The starting design is a 120-residue nanobody, modelled against a divalent cation tolerance protein from Actinomycetes. All the structures and binding effects described here come from computer prediction, not from the bench.

Target: MTHVVVITTTATADAAADLGRAAVTRGLAACAQLVGPIRSIYRWEGAVQDDTEHQCWLKTTLEQVEPLTAFITEHHDYDVPEVIALPVVGGSPAYLDWVSAAVR

Starting nanobody: QVQLQESGGGLVQPGGSLRLSCAASGLSIKYATMSWYRQAPGKERELVATTRGGTTNIQYADSVKGRFTISRDNAKNTVSLQMNSLKPEDTAVYYCNLFLRFHPRYREYWGQGTQVTVSS

Backbone model:
């Protein structure tokens, strides 16, 4: 079983919480952890920006990455949102087993 | 340069139909939120219908549900509004809107509008 952290970034803490709550409620993720505020440094229209954003970190399995990405894209306030998956290369066995059991 | 060009407006009798089209140039609509707004004389501009690119999200104002259908053709870079069972209350200038948000930053563009007049 491959475990994954899916990260998505939002403009507000409430938006991150709403996505996280919905993902957990639907069994797309076992846990949603809200991270922020963060500072996002990026180029936009020829200038480097320094904006405040917020993240939702979702603990799930590889099988859920595709439906979770689709769900987040559908409900995200951004048209082109950050939704990326990072592999969990190890961890506490009891926690990872719980993640597998908690998703659909 | 991004441009939105509406077409398909005109004069129609109550109960009739019109199909509006919005052609975008200078930017792909594939991931953009495309919307139709309308503004009647003496009233504020109001959202009529919206379709979010890359998703199945479509929303309609309550006043047009069941009568209007928004659709997009990403290959032709166009969005359309099929308006059926038209009422005098639908008389307005209809505007196409393109909205595209990546981060807290966004791009937004408006068309020049097309007049729809529903009268006996």
């Amino acid at each position: 079983m491959t475990h994954v952290v899916v990260i998505t970034t939002t403009a507000t803490a409430d938006a991150a919480a709403d996505l996280g709550r919905a993902a957990v409620t639907r069994g797309l993720a076992a846990c949603a952890q809200l991270v922020g505020p963060i500072r996002s440094i990026y180029r936009w229209e020829g200038a480097v920006q320094d904006d405040t954003e917020h993240q939702c970190w979702l603990k799930t399995t590889l099988e859920q990455v595709e439906p979770l990405t689709a769900f987040i894209t559908e409900h995200h306030d951004y048209d082109v949102p950050e939704v990326i998956a990072l592999p969990v290369v190890g961890g506490s066995p009891a926690y990872l087993d719980w993640v597998s059991a908690a998703v659909r | 340069q991004v441009q939105l060009q509406e077409s398909g407006g005109g004069l129609v009798q109550p109960g009739g139909s019109l199909r509006l089209s919005c052609a975008a140039s200078g930017l792909s609509i594939k991931y953009a939120t495309m919307s139709w707004y309308r503004q009647a004389p003496g009233k504020e501009r109001e959202l009529v219908a919206t379709t979010r690119g890359g998703t199945t999200n479509i929303q309609y104002a309550d006043s047009v549900k069941g009568r209007f259908t928004i659709s997009r053709d990403n290959a032709k870079n166009t969005v359309s509004l099929q308006m059926n069972s038209l009422k005098p209350e639908d008389t307005a200038v209809y505007y196409c809107n393109l909205f595209l948000r990546f981060h807290p930053r966004y791009r937004e563009y408006w068309g020049q509008g097309t007049q729809v007049t529903v009268s006996s």

Residues are numbered straight along each chain, without an antibody numbering scheme. The nanobody grips an acidic surface with all three CDR loops. Thr33 in CDR1 and Arg52 in CDR2 meet the target's loop residue Asp79, while Thr55 and Thr56 rest against its helix at Thr73 and Glu74. In CDR3, the backbone of Arg101 hydrogen-bonds to the target's Asp79 and Val80. The following stretch, out to Arg107, covers the target's strand residues Tyr42, Trp44, Asp51 and Glu53. Each candidate is made from the current lead, initially this design, and compared with it.

Is the T33R candidate predicted to bind less well than the current lead? No, it binds better in the model. The nanobody's Thr33 offers the target's Asp79 only a hydrogen bond. Arginine lies against Asp79, forms a salt bridge with it and reaches the backbone of Asp77. Length and positive charge seem to suit this acidic loop, and T33R is carried forward.

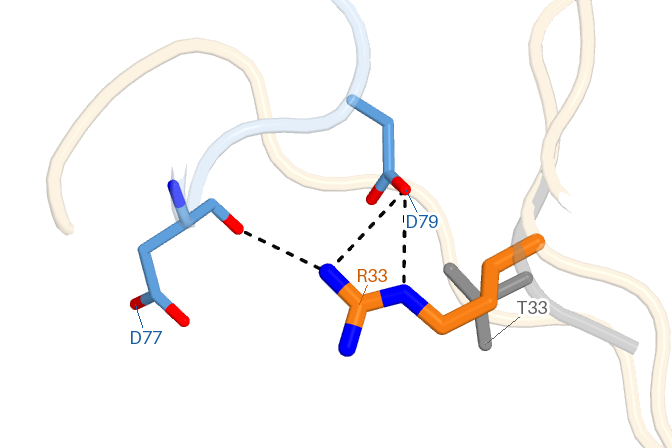
T33R beside the target's Asp77 and Asp79, with the old side chain gray, the new one orange and target residues blue. Here and below, any dashes link polar atoms that lie close in one sampled model; the discussion ignores those that don't recur across predictions.

Can R105H, in CDR3, out-bind the current lead? No, it is predicted to fall short. Histidine keeps arginine's contacts with the target's Tyr42, Trp44 and Gln49, but the salt bridge to Asp51 becomes a hydrogen bond. In this version of CDR3, that charge pairing appears to count.

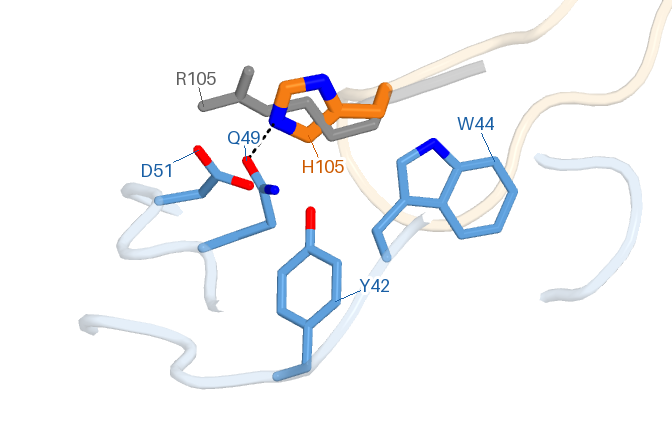
R105H with the target's Tyr42, Trp44, Gln49 and Asp51.

Does R33K/R105Y/R107K leave binding unchanged? No, predicted binding drops sharply. The three arginines it replaces pair with the target's Asp79, Asp51 and Glu45, respectively. The model cannot place this candidate reliably, so there are no new contacts to interpret and no single mutation to blame.

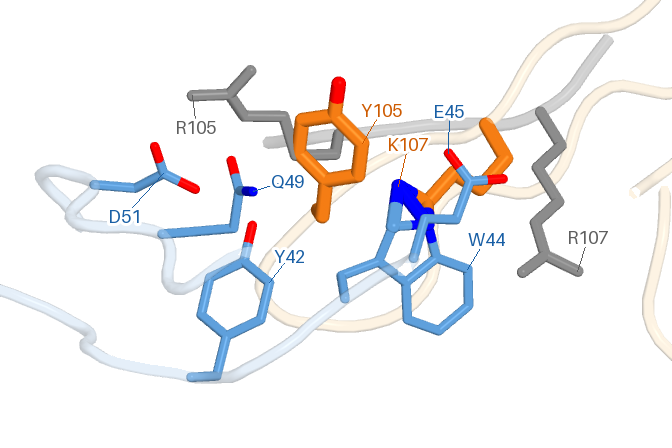
R105Y and R107K with the target's Tyr42, Trp44, Glu45, Gln49 and Asp51.

Does R33Q make the nanobody stickier? No, it is computed to be less sticky. Glutamine still touches and hydrogen-bonds to the target's Asp79, but it carries no charge and misses the Asp77 backbone. A neutral polar group seems a poor substitute for arginine here.

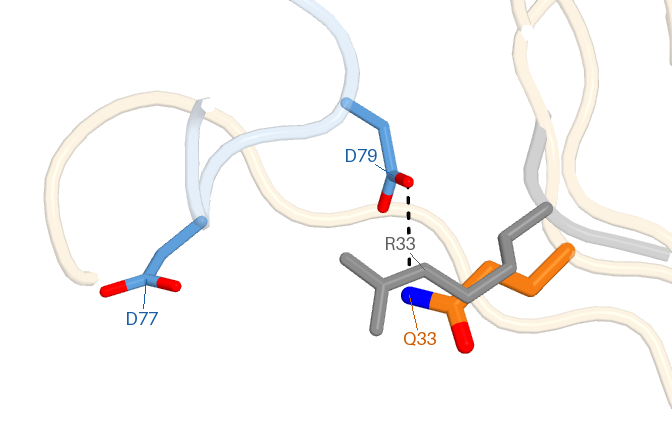
R33Q with the target's Asp77 and Asp79.

Is R107P better, worse or the same for binding? Much worse, by prediction. Proline stays against the target's Trp44 and gives up the salt bridge to Glu45. It also restricts the backbone and removes an amide hydrogen, so the damage may lie in the shape of CDR3.

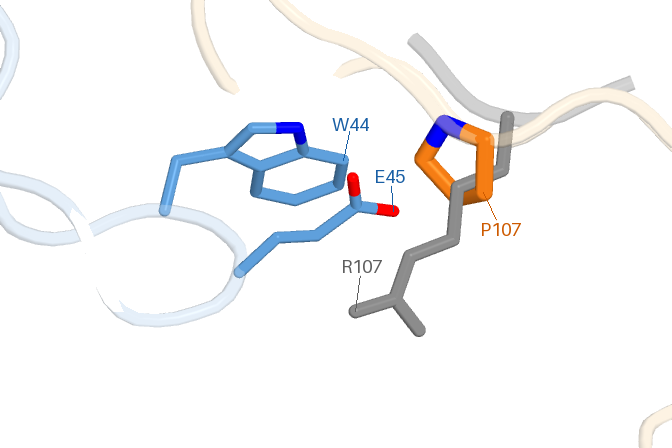
R107P with the target's Trp44 and Glu45.

Which way does binding move with R33N/F102W/R107M? Steeply downward, in the model. Asn33 retains only a hydrogen bond to the target's Asp79. Trp102 covers the target's Trp44 and Val80 as phenylalanine did, and Met107 touches Trp44 without pairing with Glu45. The weaker hold on Asp79 echoes R33Q, though the three effects cannot be separated.

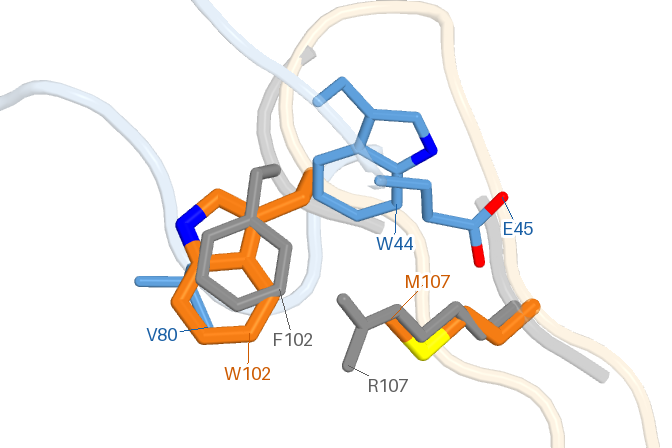
F102W and R107M with the target's Trp44, Glu45 and Val80.

Would A32S/R33T/N57R bind less well than the current lead? Yes, that is the prediction. Ser32 only grazes the target's Asp79, and Arg57 repeats asparagine's contacts with Glu74 without adding a salt bridge. Returning to Thr33 surrenders the charge pair with Asp79, the likeliest cause of the decline.

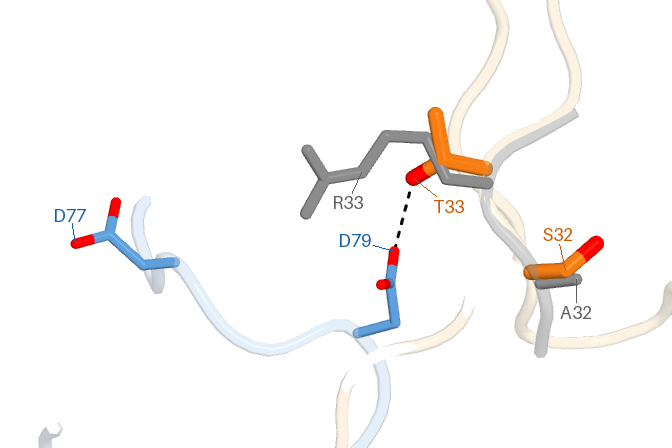
R33T and A32S with the target's Asp77 and Asp79.

Can H103R/P104N/Y106S out-bind the current lead? Yes, the model says it can. The nanobody's His103 hydrogen-bonds to the target's Glu53, whereas arginine forms salt bridges with Glu53 and Glu82 and lies along Tyr42 and Tyr78. Asn104 trades proline's contacts with the target's Asp51 and Glu53 for a hydrogen bond to its Thr52 backbone. Position 106 just brushes Trp44 either way. Arginine looks well matched to this mix of acids and rings, but the gain belongs to the trio, and all three are kept.

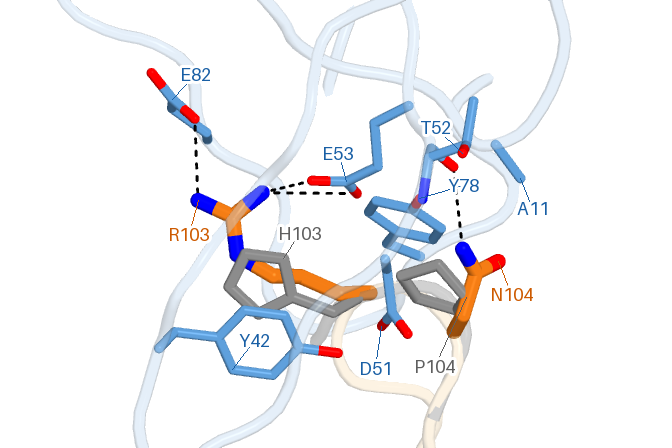
H103R and P104N with the target's Tyr42, Asp51, Thr52, Glu53, Tyr78 and Glu82.

Does R105H leave binding unchanged on this new lead? Yes, predicted binding is about the same. Histidine again loses the salt bridge to the target's Asp51, while still nestling against Tyr42, Trp44 and Gln49 and hydrogen-bonding to Tyr42. The same mutation hurt earlier, so its cost apparently depends on the neighbouring CDR3 residues. The lead keeps Arg105.

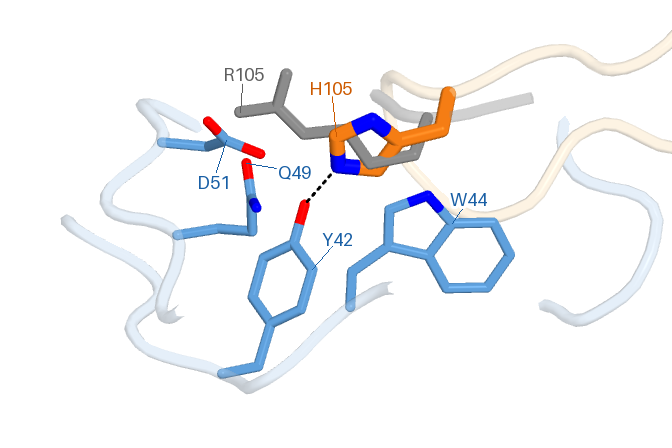
R105H with the target's Tyr42, Trp44, Gln49 and Asp51.

Does K30R make the nanobody stickier? No, it is predicted to be about equally sticky. Neither side chain at this CDR1 position makes lasting contact with the target, and the charge is unchanged. Lys30 stays.

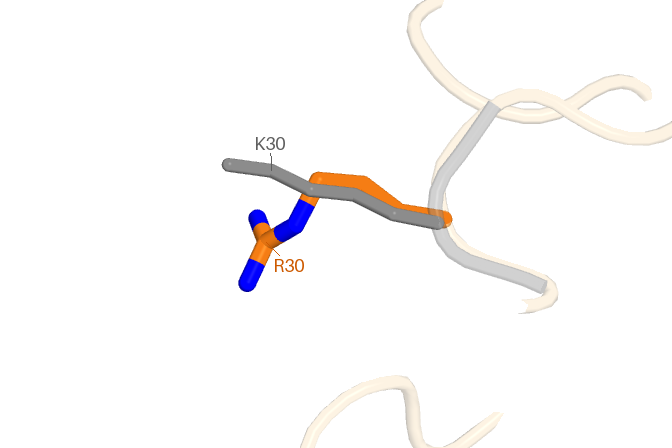
K30R, with no target residue near enough to be drawn.

Is R105H/S106Y/R107L better, worse or the same? Better, in the model. His105 sits against the target's Tyr42, Trp44 and Gln49, the restored Tyr106 makes no stable contact, and Leu107 leans on Trp44. The salt bridges to Asp51 and Glu45 both disappear, so the contacts do not readily explain the gain. Leucine may suit the nonpolar tryptophan ring, or Tyr106 may support the loop. Since R105H alone was neutral, the benefit presumably involves at least one of its partners. This becomes the current lead.

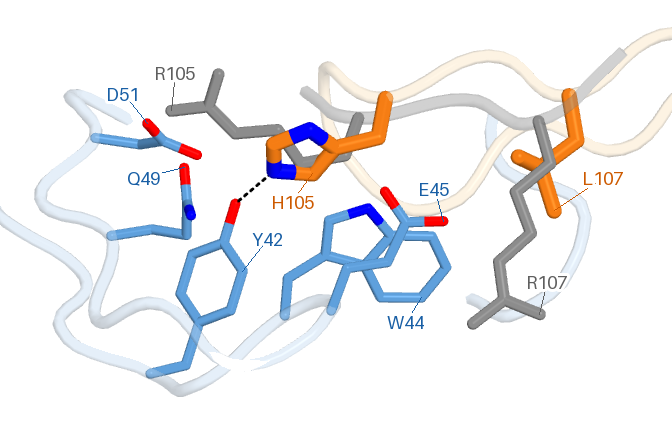
R105H and R107L with the target's Tyr42, Trp44, Glu45, Gln49 and Asp51.

In which direction does F99T/R101K/N104D shift binding? The prediction points strongly downward. Position 99 only skims the target's Asp79 before and after. Lys101 keeps the backbone hydrogen bonds to Asp79 but loses arginine's contacts with the target's Asp77 and Tyr78. Asp104 brings a negative charge close to the target's Asp51. Repulsion and lost contact could both contribute.

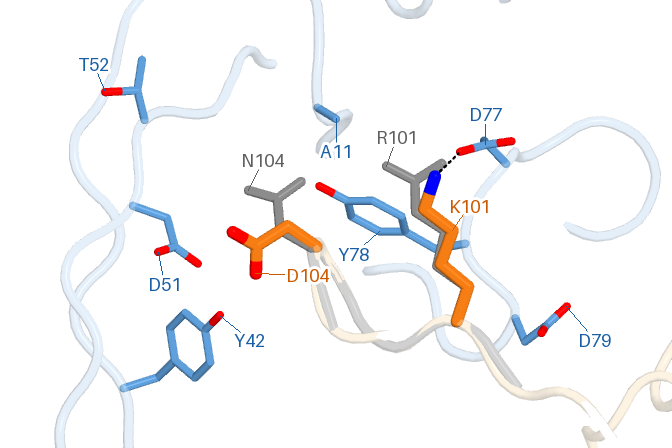
R101K and N104D with the target's Asp51, Asp77, Tyr78 and Asp79.

Would R33T/R103H/N104V bind less well than the current lead? Yes, far less well by prediction. Thr33 and His103 reduce the salt bridges with the target's Asp79 and Glu53 to hydrogen bonds. Val104 gains contact with the target's Ala11 and Asp51, which apparently cannot make up the difference.

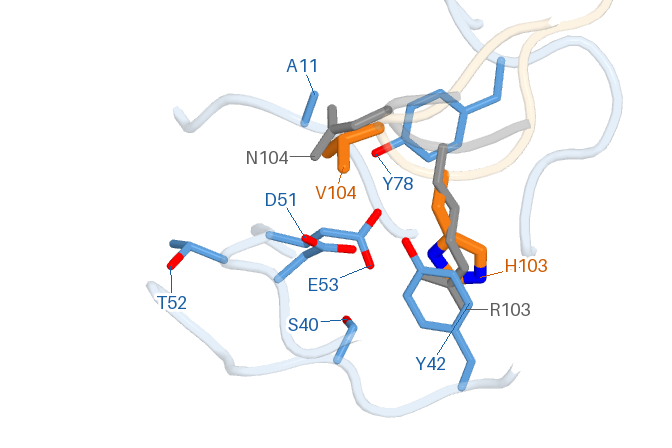
R103H and N104V with the target's Ala11, Tyr42, Asp51, Glu53 and Tyr78.

Can R33H/R52N/N57F out-bind the current lead? No, it falls far short in the model. His33 only hydrogen-bonds to the target's Asp79. The nanobody's Arg52 pairs with Asp79 too, and bonds to the target's backbone at Glu74, His76 and Tyr78, but neither Asn52 nor Phe57 holds any contact. Asp79 is left without a salt bridge, a plausible reason for so large a loss.

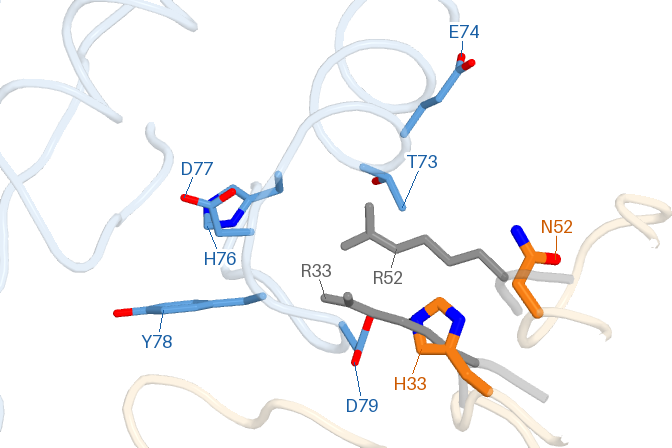
R52N and R33H with the target's Glu74, His76, Asp77, Tyr78 and Asp79.

Does R52K leave binding unchanged? No, computed binding goes down. Lysine keeps the charge and bonds to the target's backbone at Thr73, Glu74 and His76, but loses Tyr78 and the Asp79 salt bridge. Arginine's broad, forked tip can probably serve backbone and carboxylate at once, where lysine's single amine cannot.

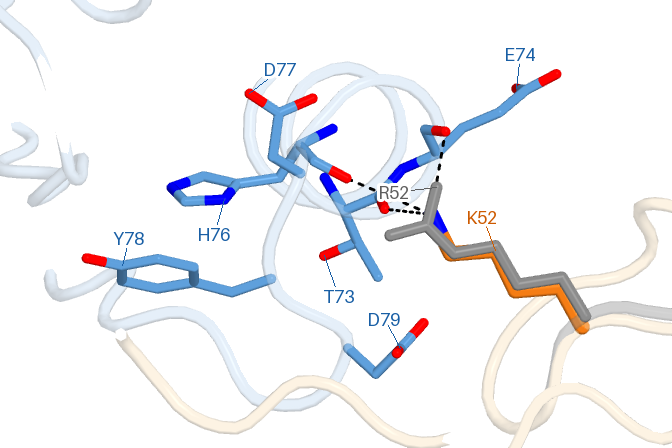
R52K with the target's Thr73, Glu74, His76, Tyr78 and Asp79.

Does R52K/R103H/H105R make the nanobody stickier? No, it is predicted to be much less sticky. Lys52 again misses the target's Asp79, and His103 gives up the Glu53 salt bridge and the Tyr78 contact. Arg105 regains its pairing with Asp51, yet the drop exceeds that of R52K alone, suggesting that the CDR3 swap adds a cost.

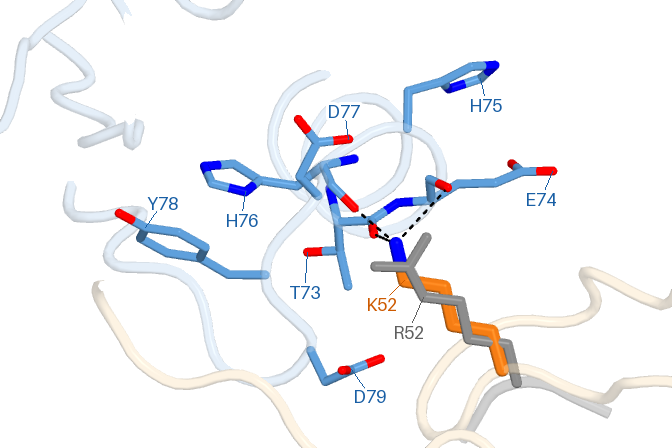
R52K with the target's stretch from Thr73 to Asp79.

Is T56S/R103H/H105R better, worse or the same? Worse, the model says. Serine, like threonine, only grazes the target's Glu74. The CDR3 swap again exchanges a salt bridge to the target's Glu53 for one to Asp51. With little changing at position 56, this suggests arginine is worth more at 103 than at 105.

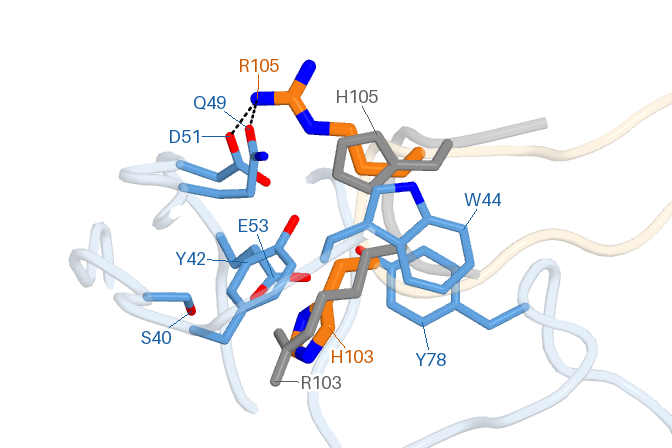
H105R and R103H with the target's Tyr42, Trp44, Gln49, Asp51, Glu53 and Tyr78.

Which way does R101W move binding? Downward, by prediction. Tryptophan preserves the contacts with the target's Asp77 and Tyr78 and the backbone bonds to Asp79, so these do not explain the decline. Losing a positive charge beside an acidic loop may matter even without a salt bridge.

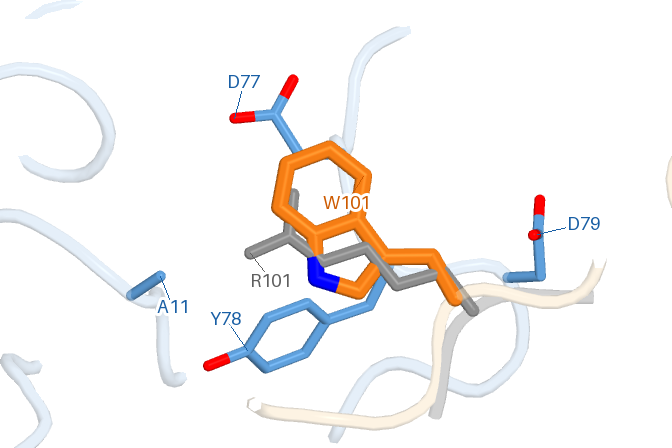
R101W with the target's Ala11, Asp77, Tyr78 and Asp79.

Would G54L/F102L/L107S bind less well than the current lead? Yes, in the model it would. Leu54 adds contact with the target's Thr73. However, Leu102 keeps the target's Trp44 and Val80 while losing Tyr42, and little Ser107 scarcely reaches Trp44. Thinner coverage of this aromatic patch is a reasonable explanation, though no mutation is isolated.

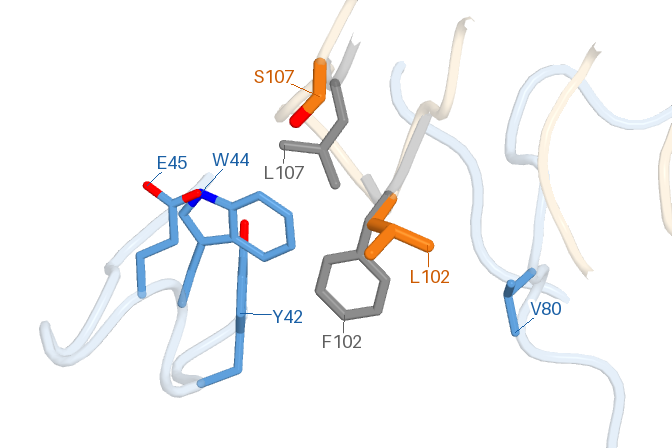
F102L and L107S with the target's Tyr42, Trp44, Glu45 and Val80.

The best design overall is therefore the lead that emerged from R105H/S106Y/R107L. It differs from the start by T33R/H103R/P104N/R105H/R107L, with position 106 back to tyrosine. It is predicted to bind far better than the starting nanobody, and its interface is modelled with confidence.

Final nanobody: QVQLQESGGGLVQPGGSLRLSCAASGLSIKYARMSWYRQAPGKERELVATTRGGTTNIQYADSVKGRFTISRDNAKNTVSLQMNSLKPEDTAVYYCNLFLRFRNHYLEYWGQGTQVTVSS

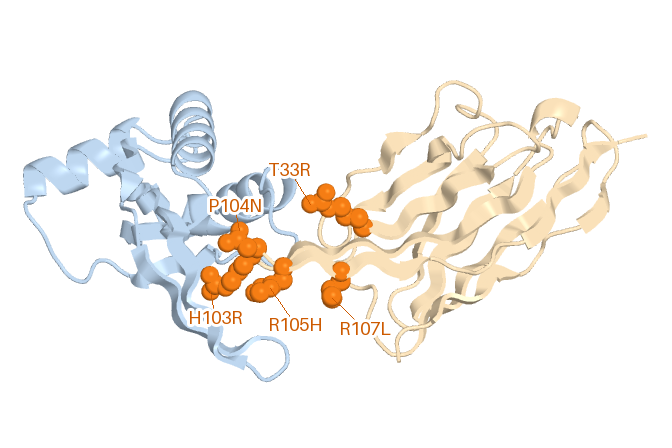
The whole final complex, with the target pale blue, the nanobody pale orange and side chains that differ from the start as orange spheres.

For this target, the predictions favor arginines placed around the acidic loop. The nanobody's Arg33 and Arg52 both pair with the target's Asp79 and bond to nearby backbone, and even lysine falls short at 52. Arg101 lies along the same loop, anchored through its own backbone. On the target's strands, the favored designs have Arg103, which reaches Glu53 while resting against Tyr42 and Tyr78.

The aromatic patch at the target's Tyr42 and Trp44 appears to want close cover from rings and nonpolar side chains, supplied by the nanobody's Phe102, His105 and Leu107. Salt bridges to the target's Asp51 and Glu45 are dispensable in the final loop. The predictions argue against shorter or neutral residues at 33 and 52, tryptophan at 101 and proline at 107. More tentatively, because these changes came in groups, they also disfavor an acid at 104 and smaller side chains at 102 and 107.